The target is a FeoC domain-containing protein from Turicimonas, an HTH-type transcriptional regulator, and this sequence may be just one domain of it: MTLSELKILVQERGQISLKELSLHFGSDESAIEAMMDRWIQKGLVKKVEPTKAQCSGCAFCGDDARFHYEWIGPRVVKFVNK

The binder, an antibody Fv numbered sequentially along each chain, starts as: VH: QVQLVQSGAEVKKPGASVKVSCKASGYLVSINAFHWVRQAPGQGLEYMGWISLSDGTTNYAQKFQGRVTMTRDTSISTVYMEVRRLRSDDTAVYYCATYESKGFVWGQGTLVTVSS VL: DIVMTQSPSSLSASVGDRVTITCRASQNINNYLHWYQHEPGKAPKLLIYAASNLAGGVTSRFSGSGSGTDFTLTISTLQPEDFATYYCLQYDSRPLTFGGGTKVDIK

In silico complex, binder last:
């Protein structure tokens, strides 16, 4: 799993949890977090944590009770004619 | 949506090898890891490891280190899982899977029977 | 390895019954648990993802609850097509581990 592959998936999904990234790529969560810090520092991704008021038995905690990543960079559409 | 199609059932003798294939189709499958899991009769699923289709990187669960080899063919979006030196307790249904949006997408399973 | 203790191992129930199945994890797994329905000869069918979320195309008779170590699958009104074996799966840590299964038989 590369920095570029990680970026592509987050951009494609718009939102994705650390757990799903780990299972999708097969990589350790700590390795993904370290690499994702690069994209956070570049302002392309943000880490989003559920609010404390919304986590009691609720579906709004999403796939990961801890947090997910959100794409906040430009939406870029690549066309096949290259 | 991703689809996984596995090779057919196999009957092997102890000491032989088996190689199971898993062909993927769908959007962005080229960047997926492919997880391999088996289920022996009457037991839960057992995680074997994963292979990246894009770069061929593998990770094997400790139990399978040294007996399992995973390989890929990027031109046909196919990964392979080989178990060597088969024993009777390797009899199981072997699944490939990718984790897609909220859960695993599973192949149909490949029964490997190891008997003398 | 995370041990998933699933209860009961089997049960007999009638159409219309409310069925409750539990899994207990040997350590905190947050909400990283799926519920699967399994029929022999078929791939597992996802019912509930991330402890409480209904999978697409699954009837709302199924629901999941719990977090941490204790998890519950509930079938509110058992139907003839629900007689199968049910598994929890933890995906918090490798190796992935399933509960031992709960066979739901017709009474």
């Amino acid at each position: 799993m590369t920095l570029s592959e990680l970026k592509i998936l987050v951009q494609e999904r718009g939102q994705i949890s650390l757990k799903e990234l780990s299972l999708h790529f097969g990589s350790d969560e700590s390795a993904i977090e370290a690499m994702m810090d690069r994209w956070i520092q570049k302002g392309l991704v943000k880490k989003v944590e559920p609010t404390k008021a919304q986590c009691s038995g609720c579906a709004f905690c999403g796939d990961d009770a801890r947090f997910h990543y959100e794409w906040i960079g430009p939406r870029v559409v690549k066309f096949v004619n290259k | 949506q991703v689809q996984l199609v596995q090779s057919g059932a196999e009957v092997k003798k102890p000491g032989a090898s088996v190689k199971v294939s898993c062909k993927a189709s769908g959007y962005l499958v080229s960047i997926n890891a492919f997880h391999w899991v088996r289920q022996a009769p009457g037991q839960g699923l057992e995680y074997m490891g994963w292979i990246s289709l894009s770069d061929g990187t593998t990770n094997y669960a400790q139990k399978f280190q040294g007996r399992v080899t995973m390989t890929r063919d990027t031109s046909i979006s196919t990964v392979y899982m080989e178990v060597r030196r088969l024993r009777s307790d390797d009899t199981a249904v072997y699944y490939c899977a990718t984790y897609e949006s909220k859960g695993f997408v599973w192949g149909q399973g490949t029964l490997v029977t190891v008997s003398s | 390895d995370i041990v998933m203790t699933q209860s009961p191992s089997s049960l007999s129930a009638s159409v219309g019954d409310r069925v409750t199945i539990t899994c207990r994890a040997s350590q905190n797994i947050n909400n990283y648990l799926h519920w699967y329905q399994h029929e022999p000869g078929k791939a597992p069918k996802l019912l509930i993802y991330a402890a409480s979320n209904l999978a697409g195309g699954v009837t709302s008779r199924f629901s999941g609850s719990g977090s941490g170590t204790d998890f519950t699958l509930t079938i509110s009104t058992l139907q003839p097509e629900d007689f199968a074996t049910y598994y929890c799966l933890q995906y918090d840590s490798r190796p992935l581990t399933f509960g031992g299964g709960t066979k739901v038989d017709i009474k």

The site on the target includes the helical stretch from Lys19 to Phe25, with Glu5, Glu12 and Arg13 nearby, and a loop around Asp64 and Arg66. Binder residues are marked VH or VL, and all others are the target's. Every structure and outcome here is a computer prediction, with no laboratory measurement behind it. Each candidate is built from and compared with the reference, the best design so far.

Problem: Is VL N31L with VL Y49N harmful or helpful?

Solution: Neither, by prediction, so the reference stays. VL Leu31 cannot repeat asparagine's hydrogen bond to the Gly62 backbone and only grazes Asp64. VL Asn49 loses tyrosine's faint contact with Asp63. Both original contacts seem dispensable.

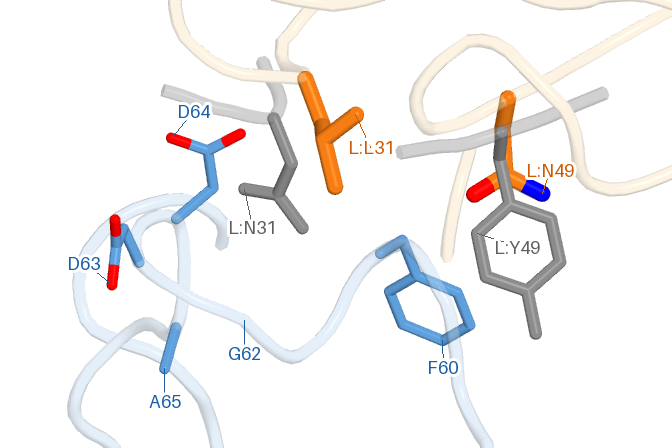
VL N31L and Y49N near Gly62, Asp63 and Asp64, with old side chains gray, new ones orange and target residues blue. These views use one predicted model apiece and draw its polar contacts as dashes; some don't hold up in repeat predictions, and the text doesn't count them.

Problem: Would a candidate with VH E100N and VL N53F bind better or worse?

Solution: Worse than the reference, in the model. VH Glu100 forms a salt bridge with Arg13, which neutral asparagine cannot, while VL Asn53 only brushes Ala59 and Gly62. The candidate cannot be placed reliably, and either lost charge or added bulk could be responsible.

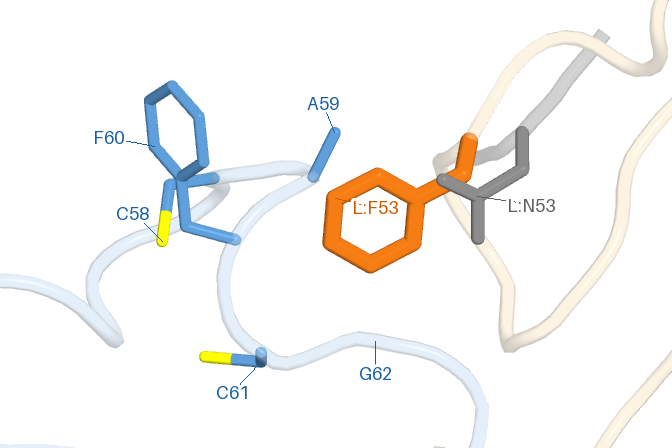
VL N53F laid onto the reference pose, near Ala59 and Gly62.

Problem: Suppose VH Y99W and VL D92N are introduced. What happens to binding?

Solution: It is predicted to weaken. VH Tyr99 rests against Glu20 and Leu23, its backbone hydrogen-bonded to His24, and VL Asp92 pairs with Lys19. Enlarging the ring and removing the charge together leave the binding position uncertain.

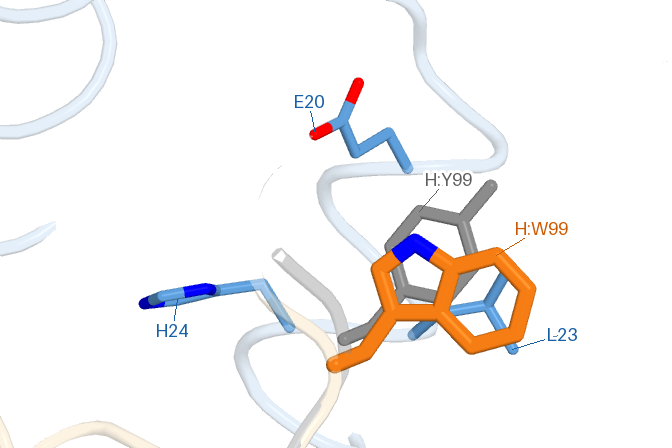
VH Y99W beside Glu20, Leu23 and His24.

Problem: Do VH Y27R and VL Y32T make a stronger or weaker binder?

Solution: Weaker, as computed. VH Tyr27 lies against Glu12, while VL Tyr32 covers Lys19 and Asp64 and hydrogen-bonds to Asp64 and Arg66. Threonine may be too short for that job, but without a dependable pose the cause stays open.

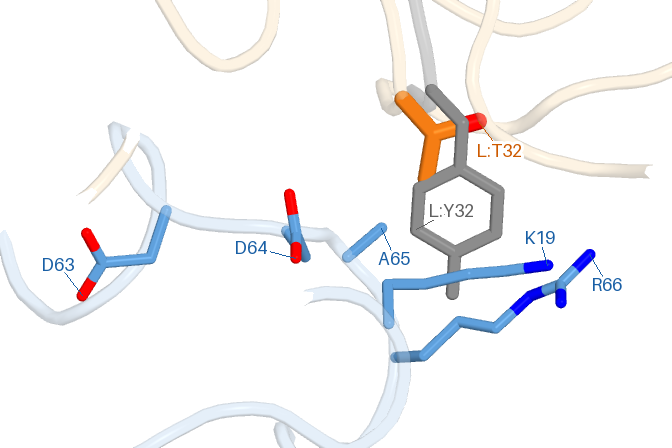
VL Y32T near Lys19, Asp64 and Arg66.

Problem: Does VH A33P with VL R94F favor binding or disfavor it?

Solution: The prediction strongly disfavors it, and no clear pose emerges. VH Ala33 touches Phe25 and makes a backbone-to-backbone hydrogen bond with His24. Proline lacks the amide hydrogen such a bond may need. VL Arg94 only skims Ser22 and Gly26 to Asp28, though phenylalanine could also be unwelcome in that polar spot.

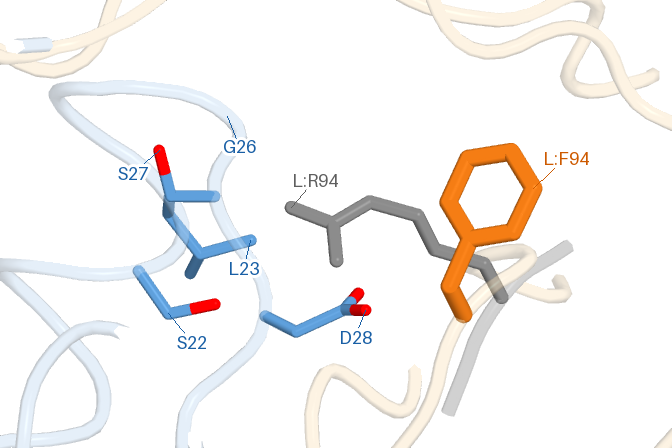
VL R94F laid onto the reference pose, near Ser22, Ser27 and Asp28.

Problem: What is the expected outcome of VH Y27E?

Solution: Probably unchanged binding, and the change is not kept. A ring resting on Glu12 gives way to a like charge close to it, and VL Asn31 loses its bond to Gly62. These contacts do not explain why the cost is negligible.

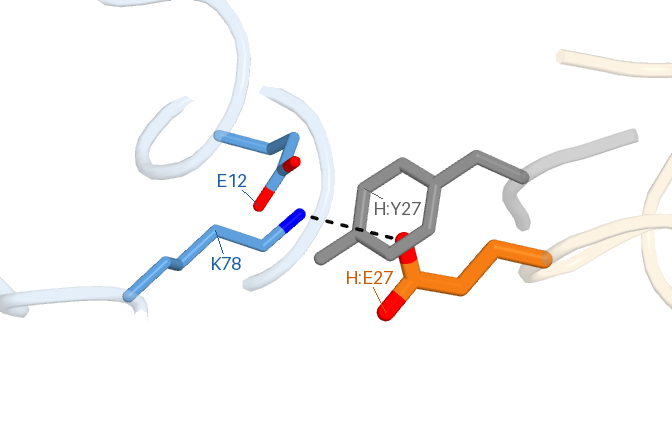
VH Y27E near Glu12 and Lys78.

Problem: Is VH Y99N with VL Y91F harmful or helpful?

Solution: Very harmful, according to the model, which finds no trustworthy pose. Both tyrosines lean on Leu23, and VL Tyr91 also meets Lys19 through packing and a backbone hydrogen bond. Phenylalanine keeps a ring whereas asparagine does not, making VH position 99 the likelier, though unproven, culprit.

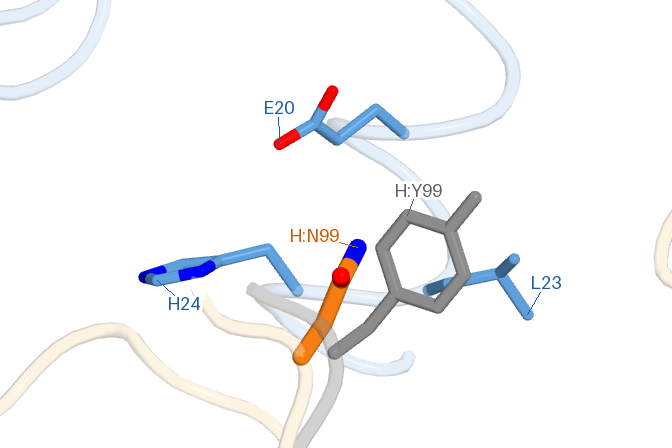
VH Y99N laid onto the reference pose, beside Glu20, Leu23 and His24.

Problem: Would the VH I31S candidate bind better or worse?

Solution: Better, by prediction, and it becomes the reference. Isoleucine presses a hydrophobic side chain against charged Glu5, whereas serine lightly touches Glu5, His24 and Phe25. A small polar group probably suits this acidic neighbor better.

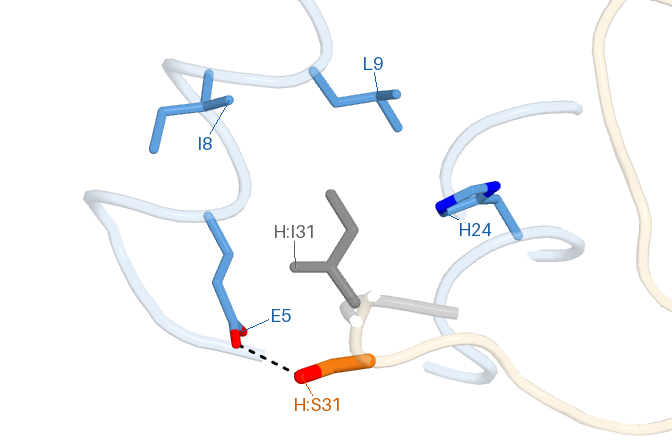
VH I31S near Glu5, Ile8, Leu9 and His24.

Problem: Suppose VH Y99L is introduced. What happens to binding?

Solution: It is expected to weaken sharply. With leucine, the model can no longer settle the binder on the target. Hydrophobicity alone seems insufficient to replace tyrosine's fit against Glu20 and Leu23.

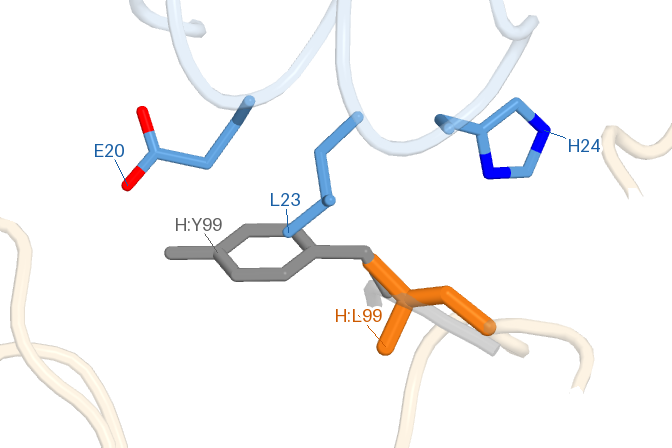
VH Y99L beside Glu20, Leu23 and His24.

Problem: Does VH Y99W alone make a stronger or weaker binder?

Solution: Weaker, in the prediction. Tryptophan retains the Leu23 packing and the backbone bond to His24 but stops packing on Glu20, and VH Lys102 loses its backbone bond to Glu20 too. The site appears to prefer tyrosine's particular shape to a larger ring.

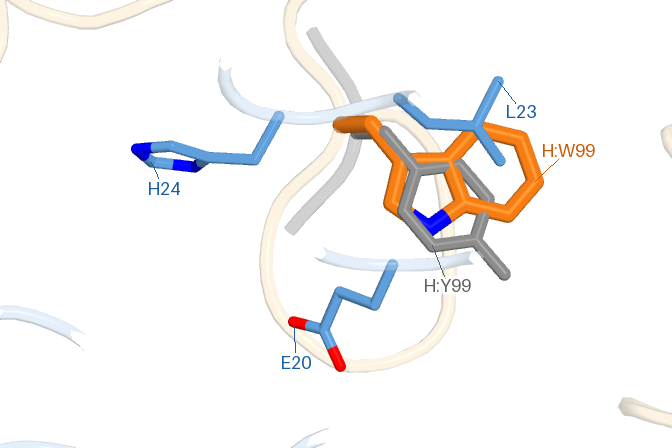
VH Y99W against Glu20, Leu23 and His24.

Problem: Does VH S101N with VL N30Y favor binding or disfavor it?

Solution: It favors it, as modelled, and both changes enter the reference. VH Asn101 preserves serine's backbone bond to Glu20. VL Tyr30 lies against Arg66, where asparagine had no stable contact, and VH Glu100 gains a hydrogen bond to His24. Aromatic rings pair well with arginine, but neither change can be credited alone.

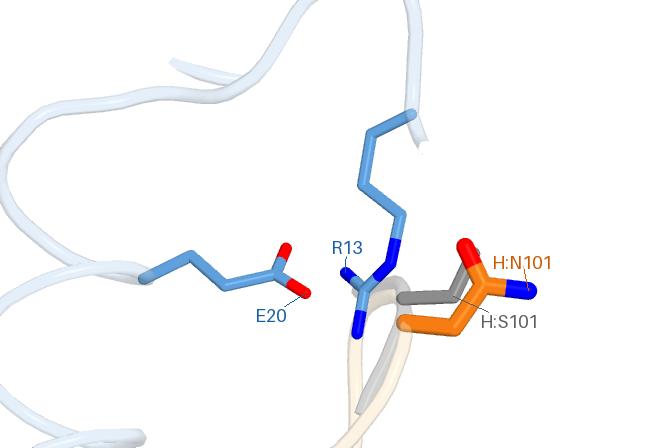
VH S101N near Arg13 and Glu20.

Problem: What is the expected outcome of VH S31T with VH Y99V?

Solution: Probably much diminished binding, with no reliable placement. Threonine adds a methyl group where VH Ser31 now sits against Phe25, and valine removes the ring from Glu20 and Leu23. Given the leucine result, losing VH Tyr99 could suffice to explain this.

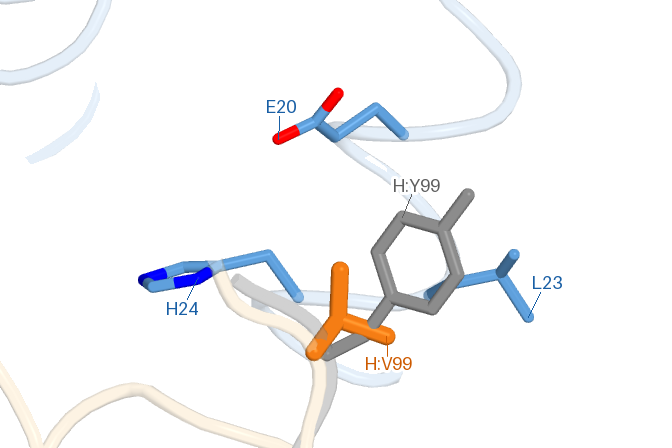
VH Y99V laid onto the reference pose, beside Glu20, Leu23 and His24.

Problem: Is VH W50Y with VL Y91Q harmful or helpful?

Solution: Severely harmful, the model suggests. VH Trp50 lies on Gly26, whose lack of a side chain lets a broad ring approach, and VL Tyr91 covers Lys19 and Leu23. Both changes shrink the aromatic surface, and the uncertain pose cannot tell us which matters more.

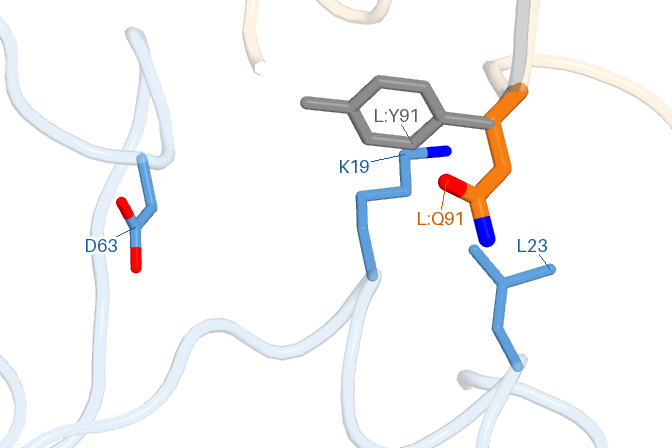
VL Y91Q laid onto the reference pose, near Lys19, Leu23 and Asp63.

Problem: Would a candidate with VH N32V and VH K102R bind better or worse?

Solution: Better, as computed, and both changes are carried forward. VH Val32 packs against His24, which asparagine now only grazes. VH Arg102 trades lysine's salt bridge with Asp63 and backbone bond to Glu20 for a salt bridge with Glu20 and contact with Phe60.

Nearby, VH Ser31 bonds to Glu5, VH Tyr99 bonds to Glu20 and VH His35 packs on Leu23. Hydrogen bonds from VH Glu100 to His24, VH Asn101 to Glu20 and VL Asn31 to Gly62 disappear. The pair may succeed through a closer grip on the helix.

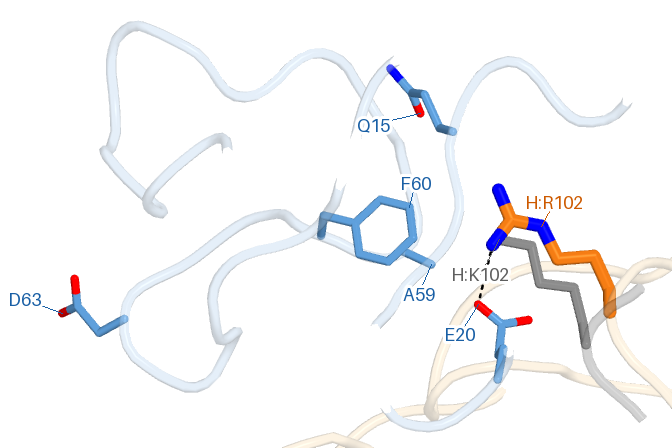
VH K102R near Glu20, Phe60 and Asp63.

Problem: Suppose VH N101Q and VL L96F are introduced. What happens to binding?

Solution: It is predicted to weaken greatly. The larger residues still touch Arg13 and Leu23 respectively, and VH Gln101 adds a backbone bond to Glu20, but the binder shifts. VL Asn31 and VL Tyr32 gain bonds to the target loop, while VH His35 loses its Leu23 packing, VH Tyr99 its Glu20 bond and VH Arg102 its salt bridge. Loop contacts apparently cannot make up for a looser hold on the helix.

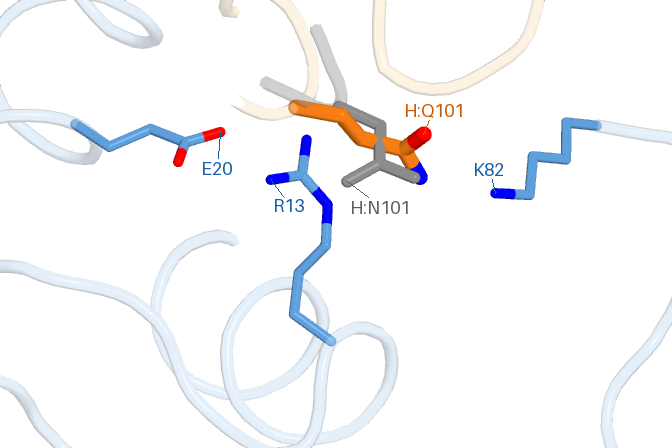
VH N101Q near Arg13, Glu20 and Lys82.

Problem: Do VL Y30F and VL N53G make a stronger or weaker binder?

Solution: Neither; predicted binding is comparable, and the reference stands. VL Phe30 keeps tyrosine's contact with Arg66 but not Asp64. VL Gly53 gives up packing on Ala59 and merely brushes Gly57. The hydroxyl and the asparagine side chain both seem optional.

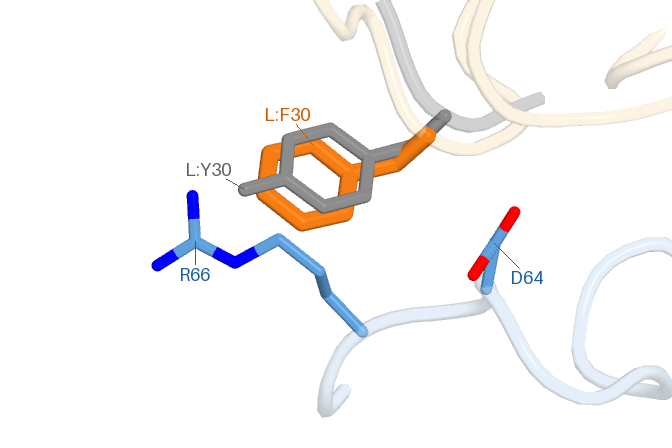
VL Y30F beside Asp64 and Arg66.

The best design carries VH I31S, N32V, S101N and K102R with VL N30Y. Its predicted binding is far better than the starting design's, with moderate confidence in the interface: VH: QVQLVQSGAEVKKPGASVKVSCKASGYLVSSVAFHWVRQAPGQGLEYMGWISLSDGTTNYAQKFQGRVTMTRDTSISTVYMEVRRLRSDDTAVYYCATYENRGFVWGQGTLVTVSS VL: DIVMTQSPSSLSASVGDRVTITCRASQNIYNYLHWYQHEPGKAPKLLIYAASNLAGGVTSRFSGSGSGTDFTLTISTLQPEDFATYYCLQYDSRPLTFGGGTKVDIK

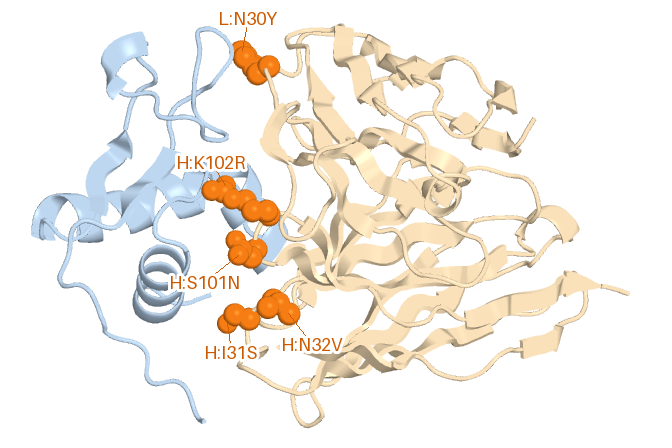
The final complex, with the target pale blue, the binder pale orange and side chains that differ from the start as orange spheres.

The predictions favor a binder centered on the target's Lys19 to His24. The clearest preferences are tyrosine at VH 99, against Glu20 and Leu23, and serine over isoleucine at VH 31, beside Glu5. Evidence from paired changes also supports valine at VH 32 on His24, arginine at VH 102 for Glu20, asparagine at VH 101 by Arg13, and an aromatic ring at VL 30 on Arg66.

More tentatively, they favor keeping the backbone bond from VH Ala33 to His24, the acids VH Glu100 and VL Asp92 opposite Arg13 and Lys19, and the rings of VH Trp50, VL Tyr32 and VL Tyr91. VH 27 and VL 31 and 49 look more forgiving. The modelled outcomes argue against replacing VH Tyr99, combining proline at VH 33 with phenylalanine at VL 94, or enlarging VH 101 and VL 96 together.